Designing an antibody Fv against ferrous iron transport protein A

The target is ferrous iron transport protein A from the PVC group: MTTVHHSHQTHHPAPHHAGVPLTHTRPGQRIRVIAVDAGHALVARLCALGLTPGITAEVVAVGAGPVVLNVMGSRIVLGHGMADQVRVRLAPVASPAR

The starting Fv is: VH: QVQLVQSGAEVKKPGSSVKVSCKASGGSLKYSTISWVRQAPGQGLEWMGWIIVEDIITNYAQKFQGRVIITADESSNTAYMELNSLKSEDTAVYYCAKSTLKPLLEGVYRLTLEFEIWGQGTMVTVSS VL: DIVLTQTPLSLPVSLGDQASISCRSSQSVVDSNGNREFHWYLQKPGQSPKLLIYKSSNRASGVPDRFSGSGSGTDFTLKISRVEAEDLGVYFCSQDYFKLTETFGAGTKLELK

Co-folded model of the target and the binder:
């Protein structure tokens, strides 16, 4: 076999890499956080705000970079540059709020 | 102490548009959400929408979606509400109101929507 | 849509009376962290509304301690322990939990007998 270690590996996203940036969502969508692609300190602080892999949230508004999320009632605005670092996947729609 | 000063009263014909300004003094709108709320004569309060000033993100009440445009200019410390296709039932006092974004991290904020400070109101009369 | 139902719509009082105003939400306005996204405003005659109570029970800056708010879930109450002349006007409840939109109750007019 020719030396594979010298060639470009095909980038094959793992399931947890298959999500999209939060900035590519639309208002009203329910999402699940897949990953936070940031340095360890920032990841820890975002997790303390409830943005951990596996958590679900509702997208309330999307700007030209910023995103407003509702994370179990907590209203978080991710400003320019922050929302791109959160990867998400569409989640099943929760029962309509009563 | 921040104060919100709105533009003066307007008389409009049906089918036209109105644009009301809301200028802050005594503080910046940088970490603010500005909402627009109207009150028809003798009636209660009706929320129209909000804007996050720094990030230029809006959220509109379903009733006004497609007719209302809320904007802000951070450099002039002013927010605006434009209402199009005016009808007689749009006759009301229009208020701007401020809520505070609470910084959590650089570039990350908690959104609050209690209306801490209100403008004086702008009467818009729509009559033929 | 969330509906807020205020009772009573008119509350005649004498100065010095206790006053109690109720507001019921058609759906819970309490988030998963226990935050109550529910507020009270007072509009005095000829004035803009002003914030009185935020998140159910917290007095806004400059609001006297004779005003207190309580409640959770769907049922909220504003109490005034001793009504003063400056307290007259229309009281509105509001919520901003559902989709970060605002809904107001119809108002309760506090007026002299």
């Amino acid at each position: 076999m020719t030396t594979v270690h010298h060639s470009h590996q095909t980038h094959h996203p793992a399931p947890h890499h298959a999500g999209v940036p939060l900035t590519h969502t639309r208002p009203g969508q329910r999402i699940r956080v897949i990953a936070v692609d940031a340095g360890h300190a920032l990841v820890a602080r975002l997790c303390a705000l409830g943005l951990t892999p596996g958590i679900t949230a509702e997208v309330v508004a999307v700007g030209a970079g910023p995103v407003v999320l509702n994370v179990m009632g907590s209203r978080i605005v991710l400003g320019h540059g922050m929302a791109d670092q959160v990867r998400v996947r569409l989640a099943p729609v929760a029962s309509p709020a009563r | 102490q921040v104060q919100l000063v709105q533009s003066g009263a307007e008389v409009k014909k049906p089918g036209s548009s109105v644009k009301v300004s809301c200028k802050a003094s005594g503080g910046s709108l940088k970490y603010s959400t500005i909402s627009w709320v109207r009150q028809a004569p003798g009636q209660g309060l009706e929320w129209m929408g909000w804007i996050i000033v720094e990030d230029i993100i809006t959220n509109y009440a379903q009733k006004f979606q497609g007719r209302v445009i809320i904007t802000a200019d951070e450099s002039s410390n002013t927010a605006y509400m434009e209402l199009n296709s005016l009808k007689s039932e749009d006759t009301a006092v229009y208020y701007c109101a401020k809520s505070t974004l609470k910084p959590l991290l650089e570039g990350v904020y908690r959104l609050t929507l209690e209306f801490e400070i209100w403008g004086q109101g702008t009467m818009v009369t729509v009559s033929s | 849509d969330i509906v807020l139902t205020q009772t009573p719509l008119s509350l005649p009082v004498s100065l010095g009376d206790q006053a109690s105003i109720s507001c019921r939400s058609s759906q819970s306005v309490v988030d998963s962290n226990g935050n109550r996204e529910f507020h009270w405003y007072l509009q005095k005659p000829g004035q803009s509304p002003k914030l009185l109570i935020y998140k159910s029970s917290n007095r806004a800056s400059g609001v006297p301690d004779r005003f207190s708010g309580s409640g959770s879930g769907t049922d909220f109450t504003l109490k005034i322990s001793r009504v003063e002349a400056e307290d007259l006007g229309v009281y509105f409840c509001s919520q901003d939990y559902f989709k970060l939109t605002e809904t107001f109750g119809a108002g309760t007019k506090l007026e002299l007998k």

The site centers on a target strand running through Arg75 and Val77, which pairs backbone to backbone with CDR-H3. That loop also reaches a helix bearing Arg45 and Leu49, while CDR-H2 lies against Pro66 and the light chain meets Met72, Gly73 and Arg75.

Binder residues carry H: or L: for the heavy or light chain, target residues have no prefix, and numbering is sequential along each chain. All structures and outcomes here are computed predictions, not measurements. Each variant is made from the best design so far, called the template, and compared with it.

Q: L:Glu37 rests against Arg75. What does L:Glu37Gln do?

A: It is predicted to be neutral, so the template stays. Glutamine keeps the contact and hydrogen bonds to Arg75, suggesting that an uncharged polar group serves about as well here.

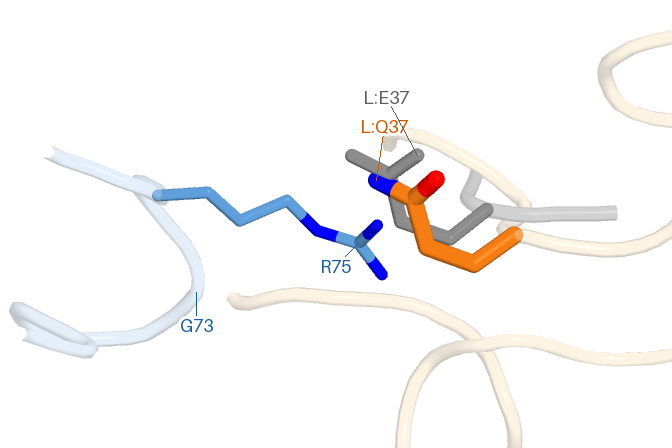
L:Glu37Gln beside Gly73 and Arg75, with the old side chain gray, the new one orange and target residues blue. Only one of the repeated predictions is pictured each time, with dashes for its possible hydrogen bonds; the text follows the consensus of the predictions, so the two can differ.

Q: H:Tyr109 packs against Val77 and pairs with its backbone, while L:Asp96 forms a salt bridge and a hydrogen bond with Arg75. How does H:Tyr109Val/L:Asp96Leu fare?

A: It is a large predicted loss. The model cannot place this variant reliably, so its contacts are unknown. Losing the aromatic ring, the charge pair or both may be responsible.

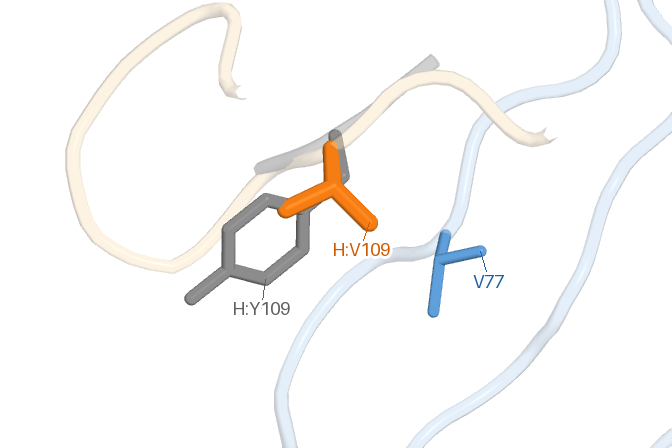
H:Tyr109Val beside Val77.

Q: H:Glu106 grazes Met82, and H:Leu111 lies against Arg75 and pairs with its backbone. What follows from H:Glu106Val/H:Leu111Asp?

A: The modelled interaction gets much weaker. H:Val106 remains peripheral and H:Asp111 adds a salt bridge to Arg75, but L:Glu37 leaves that arginine and L:Ser32 loses a hydrogen bond to Met72. Burying a carboxylate may cost more than the bridge repays, though neither mutation is tested alone.

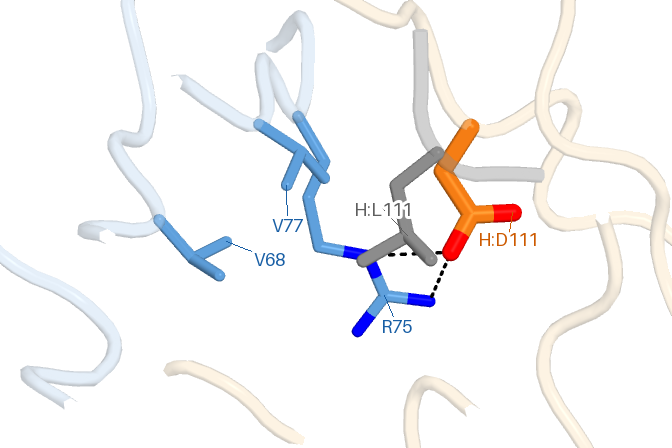
H:Leu111Asp with Val68, Arg75 and Val77.

Q: H:Leu105 touches Arg45 and Leu49, while L:Phe98 has no steady partner. What about H:Leu105Phe/L:Phe98Gly?

A: The pair is predicted to be beneficial and becomes the template. H:Phe105 reaches Leu42 and Leu46 as well, and the L:Gly98 backbone hydrogen bonds to Gly73 and Arg75. The ring plausibly covers the helix's hydrophobic face more fully, but either mutation could contribute.

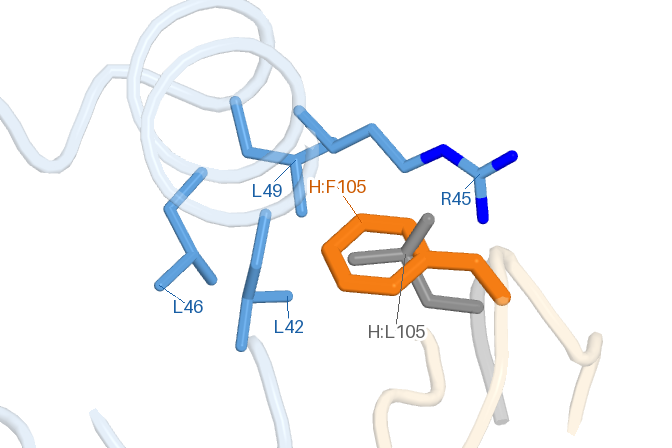
H:Leu105Phe with Leu42, Arg45, Leu46 and Leu49.

Q: H:Arg110 brushes Ser74 and Arg75, H:Thr112 brushes Arg75, and L:Gly98 makes the backbone bonds just described. How does H:Arg110Leu/H:Thr112Asn/L:Gly98Lys compare?

A: It is predicted to be harmless, and the template is unchanged. H:Leu110 only skims Arg75, and the other two make no steady contact. A new salt bridge from L:Glu37 to Arg75 may offset the lost bonds.

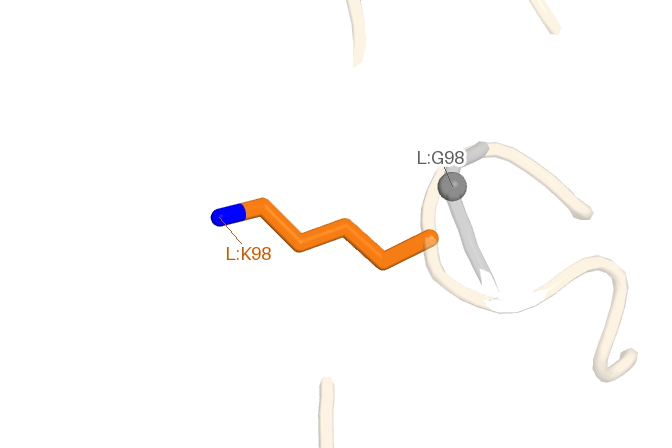
L:Gly98Lys, with the old binder laid onto the new pose and no target residue near enough to draw.

Q: H:Leu111 now lies against both Arg75 and Val77, and L:Gly98 bonds to Gly73 and Arg75. What does H:Leu111Trp/L:Gly98Leu do?

A: It is computed to be unfavorable. Tryptophan adds Val68, but H:Ile52 loses Val77 and L:Leu98 has no steady contact. Since the previous variant tolerates losing the glycine, crowding by the indole is a reasonable but unproven explanation.

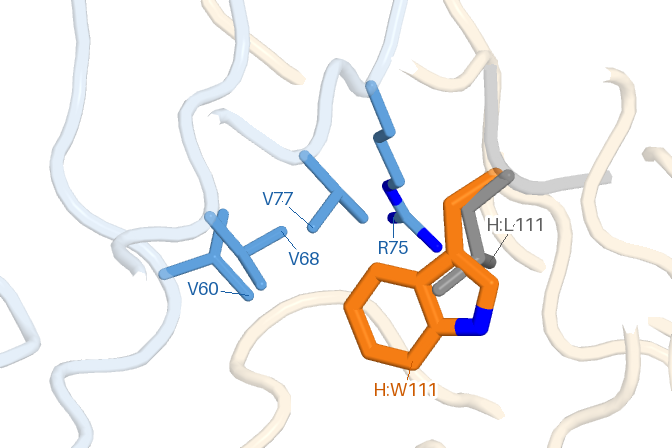
H:Leu111Trp with Val60, Val68, Arg75 and Val77.

Q: In this template H:Glu106 forms a salt bridge with Arg45, while H:Ile56 and L:Glu37 lack steady contacts. What comes of H:Ile56Gly/H:Glu106Pro/L:Glu37Gln?

A: The modelled interaction stays about the same, as does the choice of template. H:Pro106 grazes Arg45 and Met82, L:Gln37 grazes Gly73, and H:Gly56 stays clear. The Arg45 bridge seems dispensable, as exposed charge pairs often are.

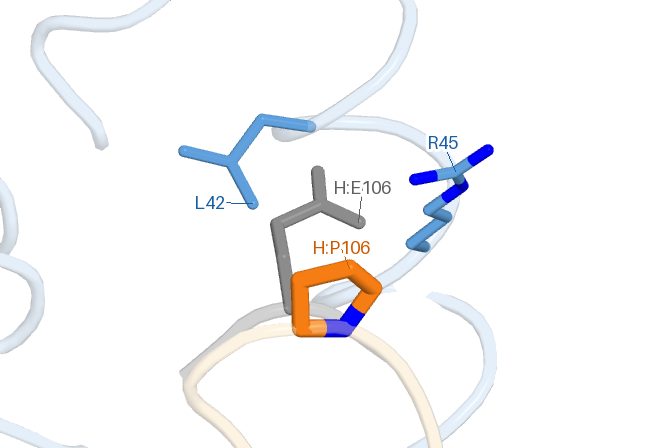
H:Glu106Pro with Leu42 and Arg45.

Q: L:Gly98 holds Gly73 and Arg75 through its backbone. What does L:Gly98Asp do alone?

A: It is predicted to be neutral and is not kept. Aspartate finds no steady partner, but L:Glu37 bridges to Arg75 and L:Ser32 regains its bond to Met72. Glycine itself thus appears unnecessary, so the earlier gain probably comes from adding H:Phe105 or removing L:Phe98.

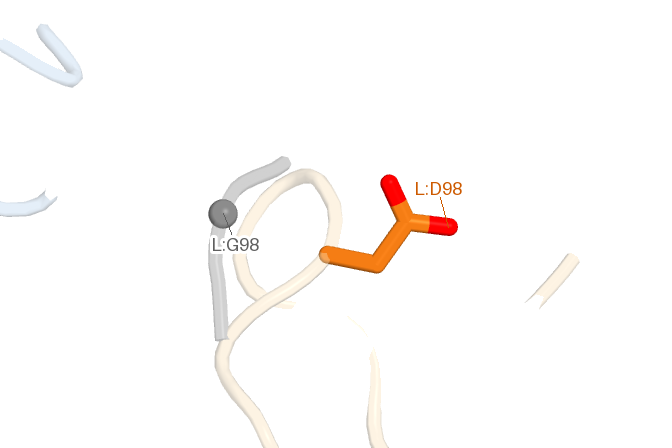
L:Gly98Asp, with the old binder overlaid on the new pose and no target residue within drawing range.

Q: L:Lys99 lies against Glu58. How does the charge reversal L:Lys99Glu fare?

A: It is predicted to be harmless, without displacing the template. Glutamate touches Glu58 and Asn70 despite the like charge nearby, which suggests that charge matters little at this position.

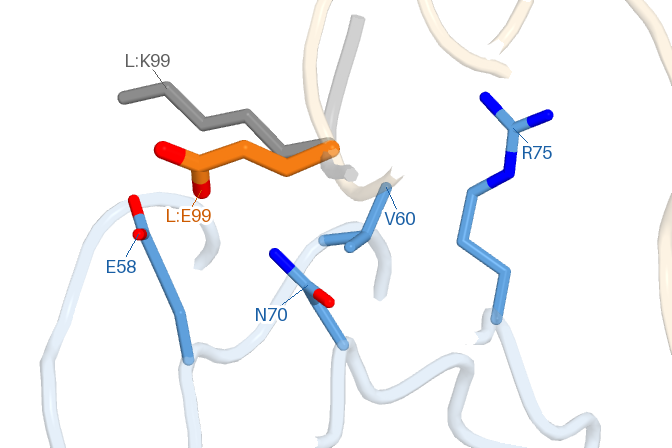
L:Lys99Glu with Glu58, Val60, Asn70 and Arg75.

Q: H:Ile57 covers Ala61, Val62 and Gly63, and L:Tyr97 touches Gly73. What about H:Ile57Lys/L:Tyr97Lys?

A: This is predicted to be strongly deleterious. H:Lys57 merely brushes Pro66, L:Lys97 merely brushes Arg75, and H:Ile52 loses Val77. One lysine probably suits the nonpolar patch poorly, and the other may be repelled by Arg75.

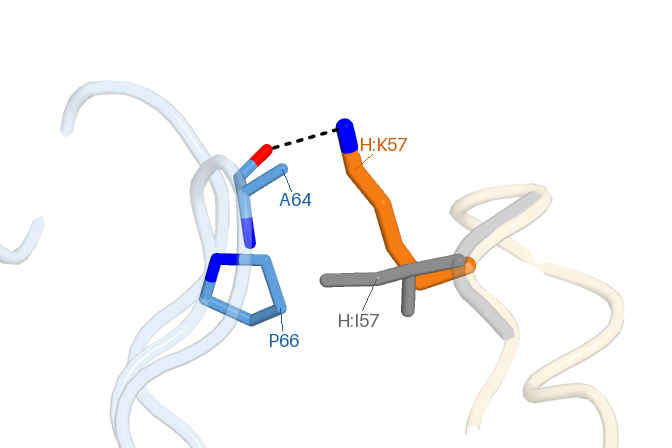
H:Ile57Lys with Ala64 and Pro66, the old binder laid onto the new pose.

Q: H:Thr112 skims Arg75, and L:Gly98 bonds to Gly73 and Arg75. What follows from H:Thr112His/L:Gly98Arg?

A: There is no clear predicted gain or loss, and the template stands. Histidine stays marginal, while L:Arg98 trades the backbone bonds for a salt bridge with Glu58, apparently an even exchange.

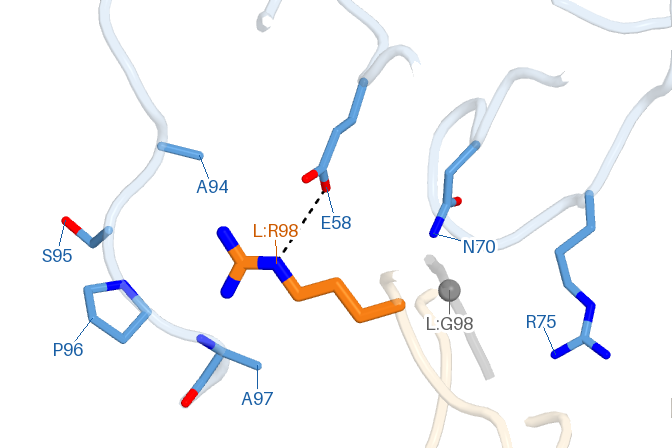
L:Gly98Arg with target residues including Glu58, Asn70 and Arg75.

Q: H:Gly107 pairs with the backbone of Gly79. What does H:Gly107Trp do?

A: The modelled interaction gets weaker. Tryptophan keeps the bond and rests on Gly79, while L:Asp96 loses some contact with Arg75. The contacts do not clearly explain this; the loop may need a conformation that glycine adopts more easily.

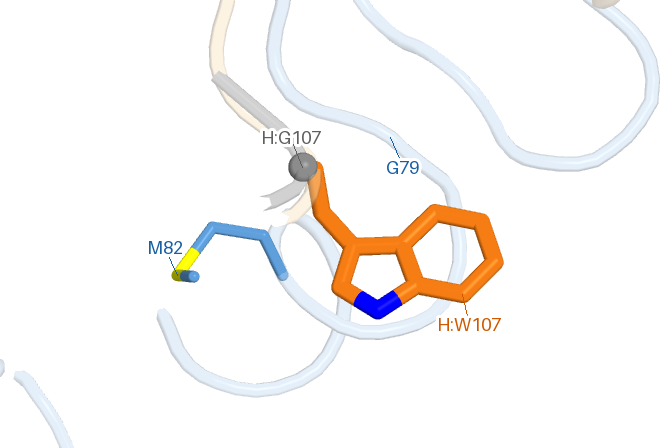
H:Gly107Trp with Gly79 and Met82.

Q: L:Lys99 still rests against Glu58. How does L:Lys99Pro compare?

A: It is predicted to be helpful and joins the template. Proline touches Glu58 and Asn70, although H:Leu111 and L:Asp96 each lose a contact with Arg75. Glutamate reaches the same partners without benefit, so proline's compactness or its stiffening of CDR-L3 is the likelier cause.

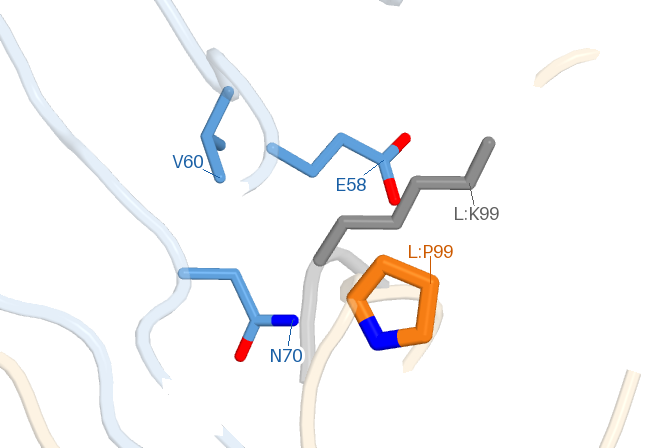
L:Lys99Pro with Glu58, Val60 and Asn70.

Q: H:Ile57 now meets Ala61, Gly63, Pro66 and Val68, and L:Pro99 meets Glu58 and Asn70. What comes of H:Ile57Met/L:Pro99Thr?

A: It is computed to be neutral and is not carried forward. Methionine adds Val62 and Val67, while threonine adds Val60 and hydrogen bonds to Glu58. Greater flexibility may cancel the value of the wider contact.

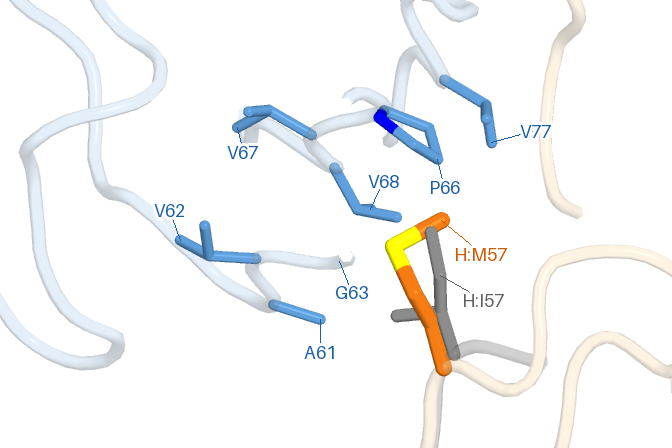
H:Ile57Met with Ala61, Val62, Gly63, Pro66, Val67 and Val68.

Q: H:Asp55 touches Pro66, H:Ile57 covers the patch around it, and L:Asp31 touches Gly73 and Ser74. How does H:Asp55Val/H:Ile57Leu/L:Asp31Met fare?

A: The modelled interaction gets stronger, and all three mutations enter the template. H:Val55 keeps Pro66, H:Leu57 touches just Gly63 and Pro66, and L:Met31 meets Asn70 and Gly73. L:Asn33 gains a bond to Met72, and L:Glu37 bridges to Arg75. Replacing aspartates that lack salt bridges may make these surfaces easier to bury, though no mutation is isolated.

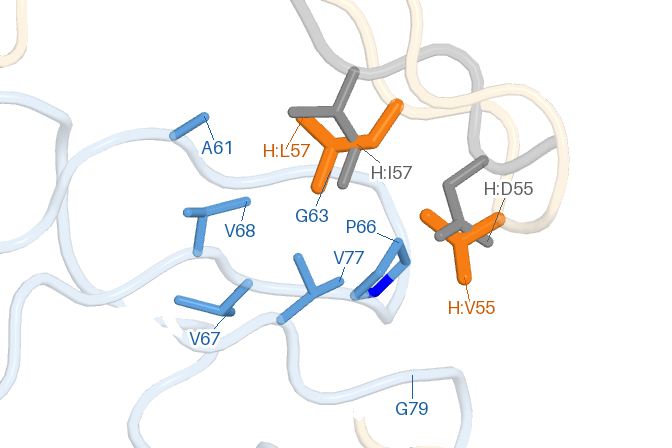
H:Ile57Leu and H:Asp55Val with target residues including Gly63, Pro66, Val68 and Val77.

Q: H:Leu101 grazes Val77, H:Phe105 spans the helix face, and L:Asp96 bridges to Arg75. What about H:Leu101Tyr/H:Phe105Leu/L:Asp96Asn?

A: A large predicted loss results. H:Tyr101 has no steady contact, H:Leu105 retains only Arg45, and L:Asn96 keeps its backbone bond without the salt bridge. Reduced helix coverage and the missing charge are both plausible causes.

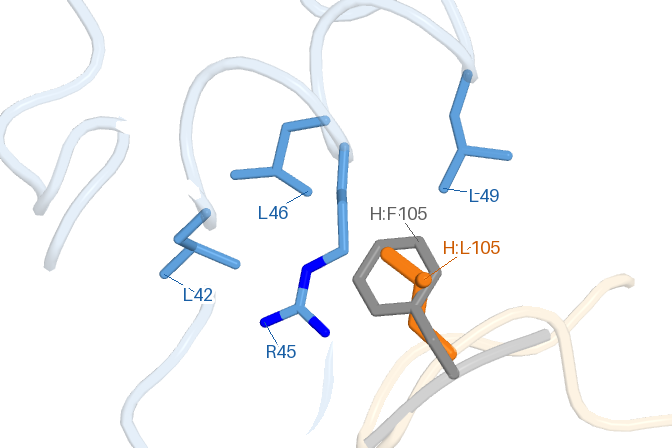
H:Phe105Leu with Leu42, Arg45, Leu46 and Leu49.

Q: H:Val108 sits against Leu78 and Met82, and H:Leu111 against Arg75. What does H:Val108Tyr/H:Leu111Tyr do?

A: It is predicted to be very harmful. H:Tyr108 leaves Met82 and reaches Leu46 and Leu49, while H:Tyr111 adds Val68 and Val77. These broader contacts do not explain the loss, but bulky rings may strain the paired strands.

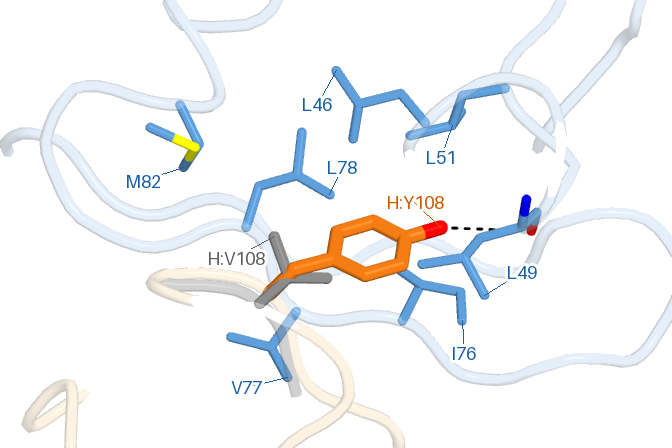
H:Val108Tyr with target residues including Leu46, Leu49, Leu78 and Met82.

Q: H:Leu57 touches Gly63 and Pro66, and H:Phe105 touches Leu42, Arg45, Leu46 and Leu49. How does H:Leu57Asn/H:Phe105Ile compare?

A: It is computed to be unfavorable. Asparagine keeps only Pro66, and isoleucine only Arg45 and Leu49. Thinner hydrophobic contact at either patch could account for this.

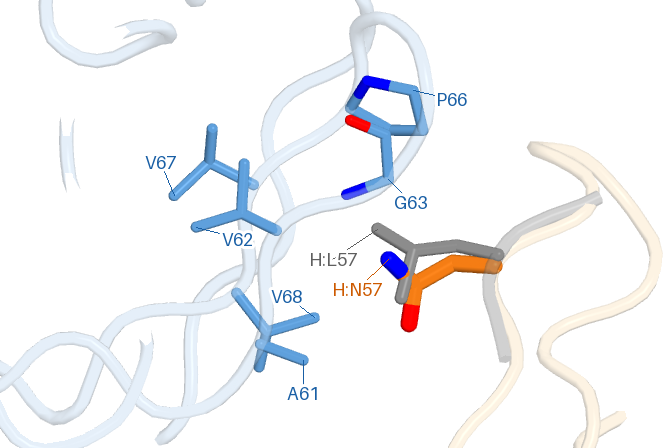
H:Leu57Asn with Ala61, Val62, Gly63, Pro66, Val67 and Val68.

The best design carries H:Asp55Val/H:Ile57Leu/H:Leu105Phe/L:Asp31Met/L:Phe98Gly/L:Lys99Pro. It shows a large predicted gain over the start, and its interface is modelled with confidence.

Its sequence is: VH: QVQLVQSGAEVKKPGSSVKVSCKASGGSLKYSTISWVRQAPGQGLEWMGWIIVEVILTNYAQKFQGRVIITADESSNTAYMELNSLKSEDTAVYYCAKSTLKPLFEGVYRLTLEFEIWGQGTMVTVSS VL: DIVLTQTPLSLPVSLGDQASISCRSSQSVVMSNGNREFHWYLQKPGQSPKLLIYKSSNRASGVPDRFSGSGSGTDFTLKISRVEAEDLGVYFCSQDYGPLTETFGAGTKLELK

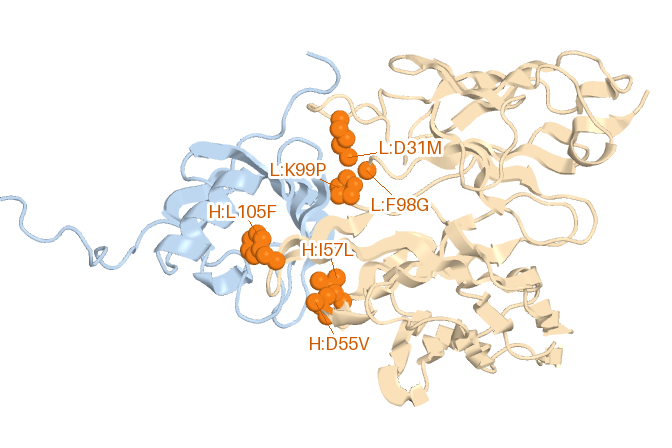
The final complex, with the target pale blue, the binder pale orange and side chains that differ from the start as orange spheres.

The predictions favor a binder that pairs with the target backbone through H:Gly107, H:Tyr109 and H:Leu111, lays an aromatic H:Phe105 across the helix, and offers Arg75 the negative charge of L:Asp96. Around that core they favor nonpolar side chains at H:55 and H:57 near Pro66, methionine at L:31 and a compact proline at L:99. Many of these preferences are inferred from combined mutations. H:106, H:112, L:37 and L:98 tolerate some variety.

The predictions argue against bulky aromatics at H:107, H:108 and H:111, a carboxylate at H:111, lysine or asparagine at H:57, and shrinking H:105 or neutralizing L:96. Along the paired strand, they favor glycine at H:107 and modest aliphatic side chains at H:108 and H:111, even when larger ones touch more of the target.